Researcher: The target is the MTTase N-terminal domain of the ribosomal protein uS12 methylthiotransferase RimO, from Campylobacter jejuni.

Target: SKLYLMSLGCNKNLVDSEIMLGHLSAYELCDEPSKADVLIVNTCGFIDSAKKESINAILDLHEQRKKDSLLVVTGCLMQRYREELMKELPEVDLFTGVGDYERIDEMILKKTN

Starting binder: PSPEERFARSYLRRMQTLVKIFGKDPDFSAFGNDAEELFSEPDLRADLSKLSPVLQRAVRAAFREFLKENQ

Computed backbone of the complex, before any changes:
């Protein structure tokens, strides 16, 4: 299976993305959203431009992705805006937050079955 | 719909999503609650400036309709 990962924002998100990738080692990384079986957006909400960038990235990837792929949203926006994100972004298949990245493979597997 | 209308609706979807998610956050009051305040946002204004004048007018019109519906 192919994985597309978009890590937005700061050095903390980069570290978190590396941790997630360590738990997703069975996936082949790909650089084309349209070829990925799983797409992860590691969002950033530190400043307003990062918030806007994160929402646009989610919607951009949804427009590019395969219909049978899984779109996953995680990162710091989930800390403050979980309910709003889940309500307003029906395009997303799985929302995860801080503390979930070490279980990300388990959560993805549950959704793909 | 024309290509211009499809683009404007897509852009409106993105802006509506931002307002609905972040517009009630008191720390995020820079978005404001009306079209003039929203269009004065540096990031949004920069995004709109990348569009042709026809598309800019279409986006502004669609957004004004969104604000009327949510007042």
């Amino acid at each position: 299976s192919k994985l597309y990962l978009m890590s937005l924002g700061c050095n903390k998100n980069l570290v978190d993305s590396e941790i997630m990738l360590g738990h997703l080692s069975a996936y082949e990384l790909c650089d084309e959203p349209s070829k990925a079986d799983v797409l992860i957006v590691n969002t950033c909400g530190f400043i307003d431009s990062a918030k806007k960038e994160s929402i646009n990235a989610i919607l951009d990837l949804h427009e590019q992705r395969k219909k049978d792929s899984l779109l996953v949203v995680t990162g710091c926006l989930m800390q403050r805006y979980r309910e709003e994100l889940m309500k307003e972004l029906p395009e997303v298949d799985l929302f995860t937050g801080v503390g979930d990245y070490e279980r990300i493979d388990e959560m993805i597997l549950k959704k793909t079955n | 719909p024309s290509p211009e209308e499809r683009f404007a609706r897509s852009y409106l979807r993105r802006m509506q999503t931002l307002v609905k998610i972040f517009g009630k956050d008191p720390d995020f009051s820079a978005f404001g609650n009306d079209a003039e305040e929203l269009f004065s946002e540096p990031d949004l204004r920069a995004d709109l400036s990348k569009l042709s004048p026809v598309l800019q007018r279409a986006v502004r019109a669609a957004f004004r309709e969104f604000l009327k519906e949510n007042q």

Modeller: All structures here, and the binding outcomes drawn from them, are computed rather than measured.

Researcher: If we change the binder's Leu18 to Trp and Phe31 to Lys, do we lose affinity?

Modeller: No, we gain predicted affinity. On the binder's first helix, Trp18 keeps leucine's contacts with target Lys52 and Ile55 and adds a hydrogen bond to Asn56. In the binder's loop, Phe31 rests against target Lys52, whereas Lys31 finds no lasting partner. Neither edit can take the credit alone, and both enter the baseline, the best design so far.

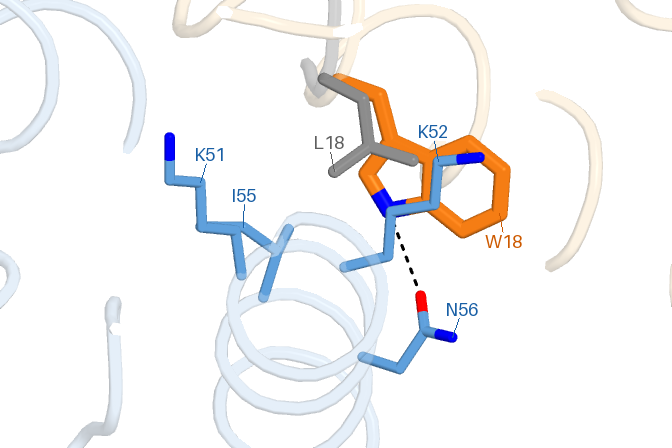
Leu18 to Trp is shown with the old side chain gray, the new one orange, and target Lys51, Lys52, Ile55 and Asn56 blue. Here and below, any dashes link polar atoms that lie close in one sampled model; the text counts only contacts that most of the models share.

Researcher: Does Trp18 to Ala tighten or loosen the complex?

Modeller: Neither; the modelled complex is about as tight. Alanine only grazes target Ile55 and gives up Lys52 and Asn56, so the large ring seems dispensable. New contacts from binder Arg14 to target Leu59 and Glu63 may compensate. The baseline keeps Trp18.

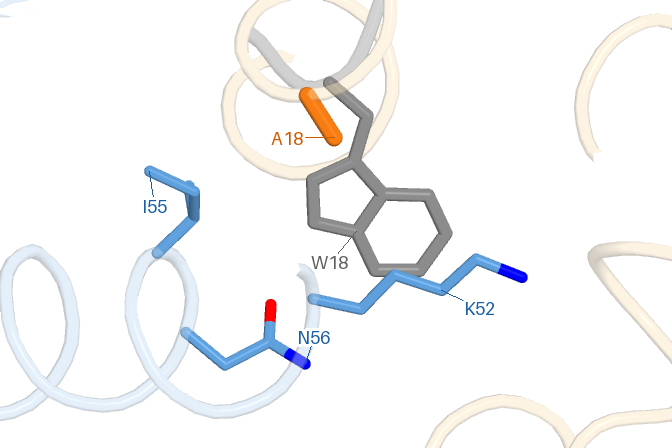
Trp18 to Ala is shown beside target Lys52, Ile55 and Asn56.

Researcher: Could Asp25 to Ser with Phe28 to Tyr give the binder a tighter hold?

Modeller: No, a looser hold is predicted. In the binder's loop, Asp25 forms a salt bridge with target Arg80 and a hydrogen bond with Tyr81, and serine keeps neither. Binder Phe28 lies against target Asp48, Lys51 and Lys52, while tyrosine only brushes Lys52. Either loss could be responsible, and both edits are dropped.

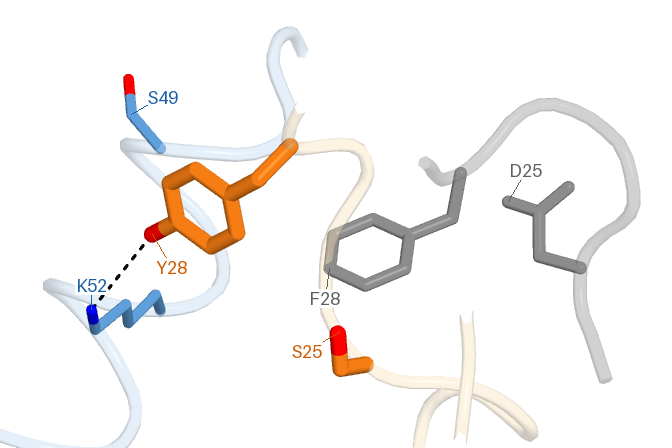
Phe28 to Tyr and Asp25 to Ser are shown with target Ser49 and Lys52, the old binder laid onto the new pose.

Researcher: If the baseline acquires Ile21 to Tyr, which way does binding move?

Modeller: Sharply downward, the prediction says. Ile21, on the binder's first helix, nestles among target Ile55, Tyr81, Glu84, Leu85, Glu88 and Leu89. With tyrosine, no reliable arrangement of the complex emerges. Its long, polar-tipped ring probably fits this largely hydrophobic pocket poorly, and Ile21 stays.

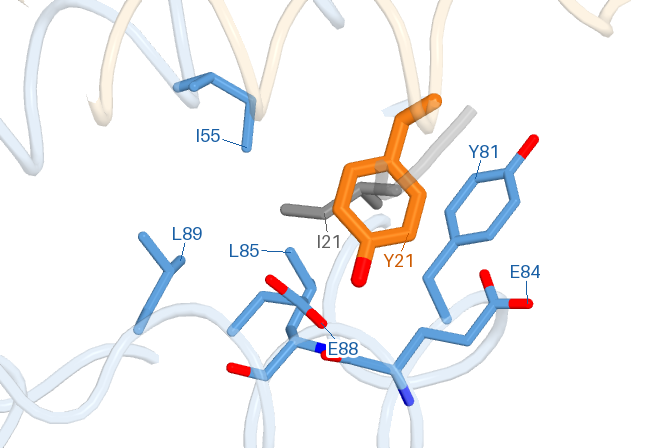
Ile21 to Tyr is shown among target Ile55, Tyr81, Leu85 and Leu89.

Researcher: If we make Ile21 to His and Ser29 to Arg, do we lose affinity?

Modeller: Yes, predicted affinity falls steeply. In the baseline, Ile21 fills that pocket and the loop's Ser29 makes a backbone hydrogen bond to target Asp48. The variant cannot be placed with confidence. I suspect the polar histidine, though this trial cannot separate the edits. Neither is kept.

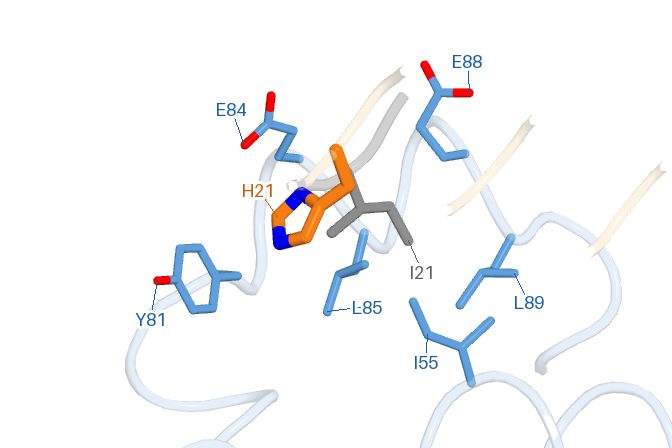
Ile21 to His is shown with target Ile55, Tyr81, Leu85 and Leu89.

Researcher: Does the binder's Glu41 to Lys tighten or loosen the complex?

Modeller: Neither; computed binding is about the same. This loop glutamate forms a salt bridge with target Lys52, and lysine puts a like charge there instead. Tolerating that reversal suggests the pairing contributes little, perhaps because water screens it. Glu41 remains.

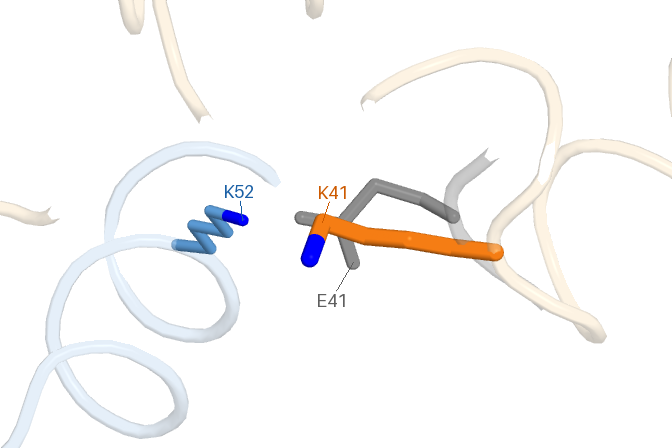
Glu41 to Lys is shown near target Lys52.

Researcher: Could Asp27 to Gln give the binder a tighter hold?

Modeller: No, the predicted hold stays similar. This loop residue trades its salt bridge with target Arg80 for a hydrogen bond and still leans against it. A neutral polar partner appears sufficient. The baseline keeps Asp27.

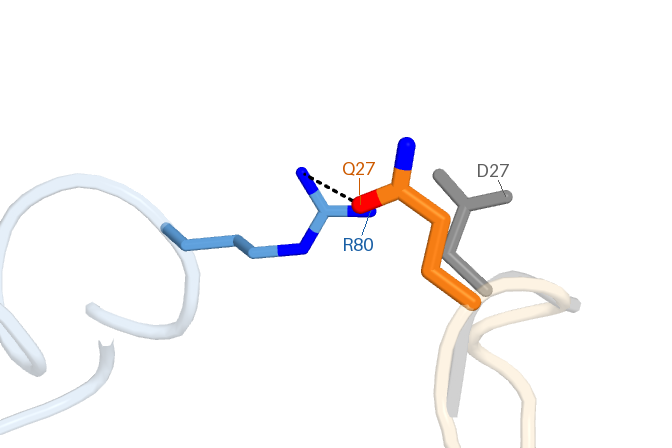
Asp27 to Gln is shown beside target Arg80.

Researcher: Suppose the baseline takes Ile21 to Arg. Where does binding go?

Modeller: Far downward, in the prediction. Isoleucine's fit against target Leu85, Leu89 and their neighbours gives way to an uncertain placement of the binder. Burying a long, charged side chain there is probably costly, and the edit is dropped.

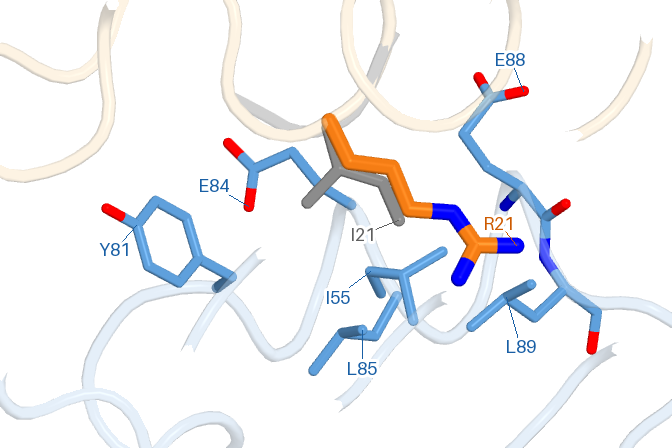
Ile21 to Arg is laid onto the earlier design's pose, among target Ile55, Tyr81, Leu85 and Leu89.

Researcher: If we change the binder's Lys20 to Arg, do we lose affinity?

Modeller: No, predicted affinity is kept. Lys20, on the first helix, lies along target Glu88 and forms a salt bridge with it. Arginine keeps the contact without the bridge, so another long, positive side chain seems adequate. Lys20 stays.

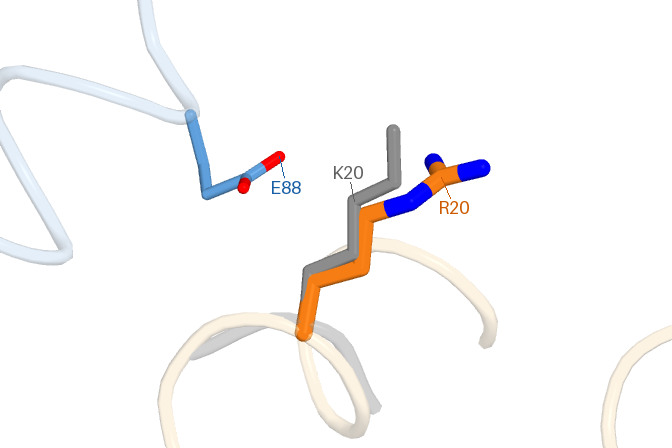
Lys20 to Arg is shown beside target Glu88.

Researcher: Do Arg13 to Asn and Ile21 to His together tighten or loosen the complex?

Modeller: They loosen the modelled complex greatly. Arg13, on the binder's first helix, touches target Leu59, hydrogen bonds to the Glu88 backbone and pairs with Glu91. Asparagine lacks that reach and charge, but the variant's placement is too doubtful to read contacts from. Since every variant lacking Ile21 fares badly, the cost of losing Arg13 is unknown. Neither edit is kept.

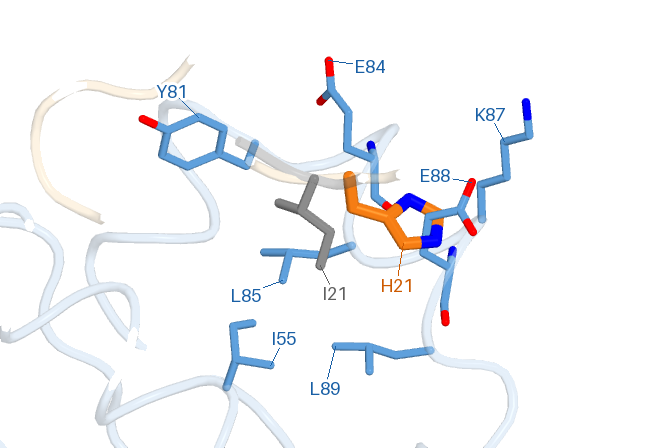
Ile21 to His is laid onto the earlier design's pose, near target Ile55, Tyr81, Leu85, Glu88 and Leu89.

Researcher: Could Asp27 to Gln with Glu41 to Trp give the binder a tighter hold?

Modeller: No, the expected hold is similar. Glutamine again hydrogen bonds to target Arg80, and tryptophan rests against target Lys52. Each replaces a salt bridge, which supports the idea that neither bridge is essential. The baseline is unchanged.

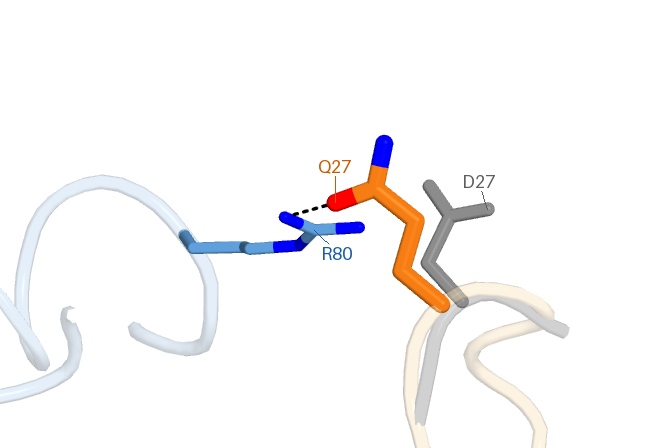
Asp27 to Gln is shown with target Arg80.

Researcher: If the baseline acquires Leu44 to Val, which way does binding move?

Modeller: Upward, according to the prediction. Neither side chain at this position on the binder's third helix makes lasting contact with the target. Elsewhere, binder Arg14 gains a hydrogen bond to target Asn56, while some loop contacts disappear. The contacts do not clearly explain the gain, but Val44 joins the baseline.

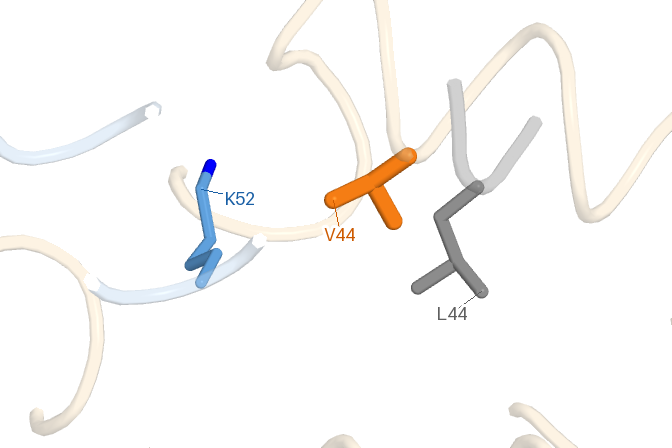
Leu44 to Val is shown with target Lys52.

Researcher: If we change the binder's Lys20 to Tyr, do we lose affinity?

Modeller: Yes, predicted affinity falls a long way. Tyrosine still touches target Glu88 but forms no salt bridge, and binder Arg14 loses its hydrogen bond to target Asn56. Arginine at position 20 also lacks the bridge yet is tolerated, so the likelier cause is the missing positive charge or the rigid ring. Lys20 is retained.

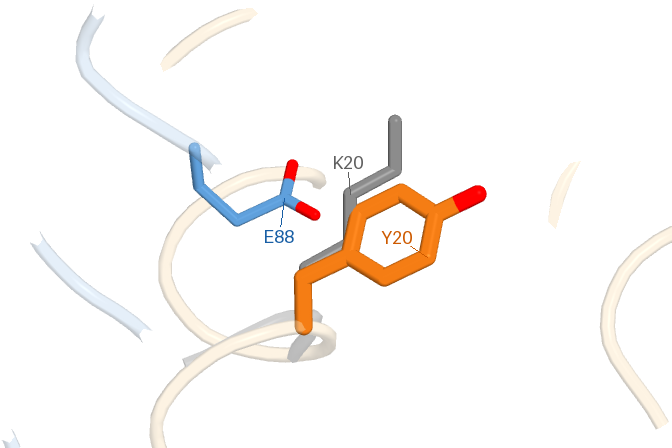
Lys20 to Tyr is shown beside target Glu88.

Researcher: Does Phe22 to Glu tighten or loosen the complex?

Modeller: It loosens the modelled complex severely. Phe22, on the binder's first helix, sits against target Lys51, Ile55, Leu77 and Tyr81. With glutamate there is no dependable bound arrangement, plausibly because a charged group replaces a ring on a mostly nonpolar surface. Phe22 stays.

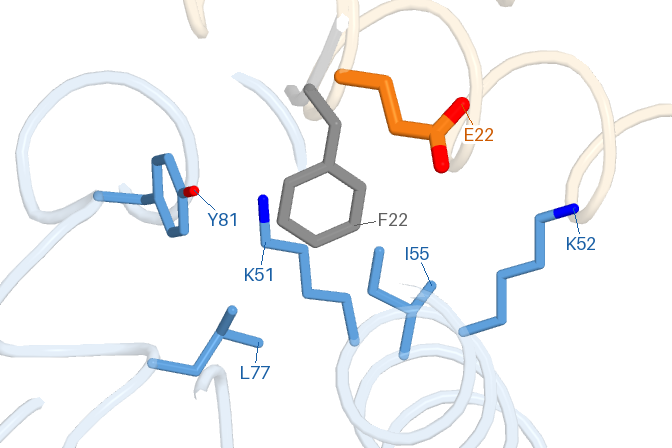
Phe22 to Glu is shown among target Lys51, Lys52, Ile55, Leu77 and Tyr81.

Researcher: Could Arg14 to Lys give the binder a tighter hold?

Modeller: Yes, a much tighter predicted hold. On the first helix, lysine keeps the salt bridge to target Asp60 and the contact with Asn56, loses the hydrogen bond to Asn56, and now reaches Leu59. Binder Arg13 also meets target Leu59, and binder Ser29 regains its backbone bond to target Asp48, though binder Ile21 leaves target Ile55. The slimmer side chain may let the helix settle better. Lys14 enters the baseline.

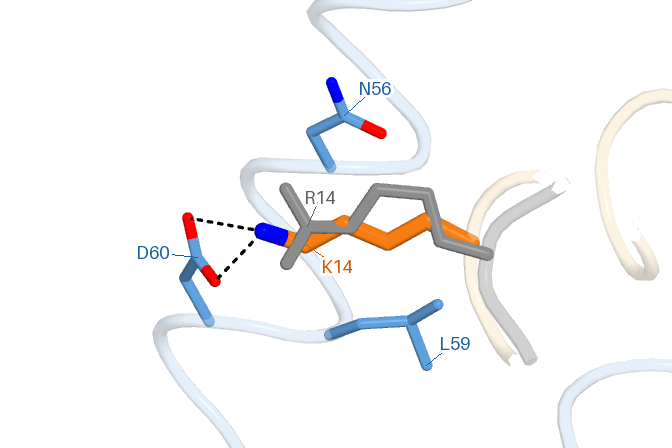
Arg14 to Lys is shown with target Asn56, Leu59 and Asp60.

Researcher: Suppose the baseline takes Glu37 to Ala. Where does binding go?

Modeller: Probably nowhere; the prediction stays flat. On the binder's second helix, neither residue steadily touches the target, which likely explains the indifference. Glu37 remains.

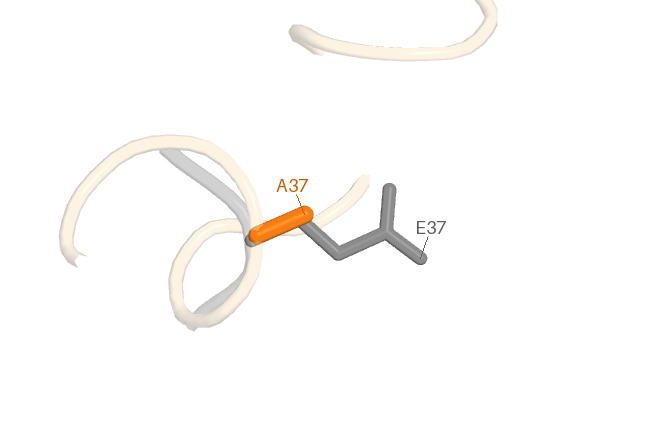
Glu37 to Ala is shown with no target residue close enough to draw.

Researcher: Which design ranks best overall?

Modeller: The one carrying Arg14 to Lys, Leu18 to Trp, Phe31 to Lys and Leu44 to Val. It has a confidently modelled interface and is predicted to bind far better than the start.

Its sequence: PSPEERFARSYLRKMQTWVKIFGKDPDFSAKGNDAEELFSEPDVRADLSKLSPVLQRAVRAAFREFLKENQ

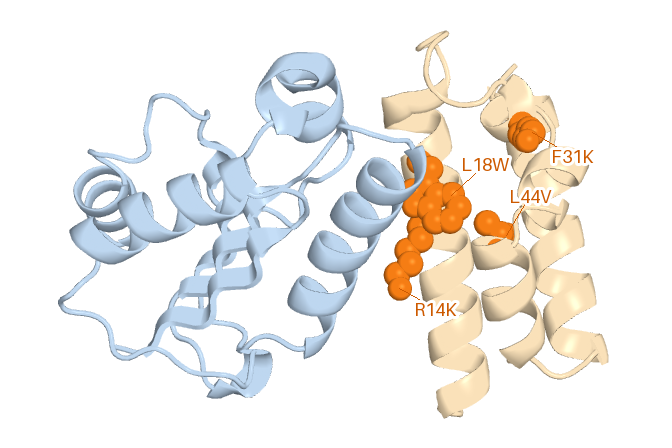
The whole complex is shown with the target pale blue, the binder pale orange, and side chains that differ from the start as orange spheres.

Researcher: What does this target want from a binder?

Modeller: The predictions favor hydrophobic anchors, Ile21 and Phe22, against the target patch formed by Ile55, Leu77, Tyr81, Leu85 and Leu89. Around them, they favor lysine at binder position 14 facing target Asp60, and lysine or arginine at 20 beside target Glu88. Binder Arg13, Asp25 and Phe28 look worth keeping, though none is changed alone. Away from the contacts, valine is preferred to leucine at binder position 44, while 18, 27, 37 and 41 tolerate the replacements tried. The predictions argue against tyrosine, arginine and probably histidine at 21, glutamate at 22, and tyrosine at 20.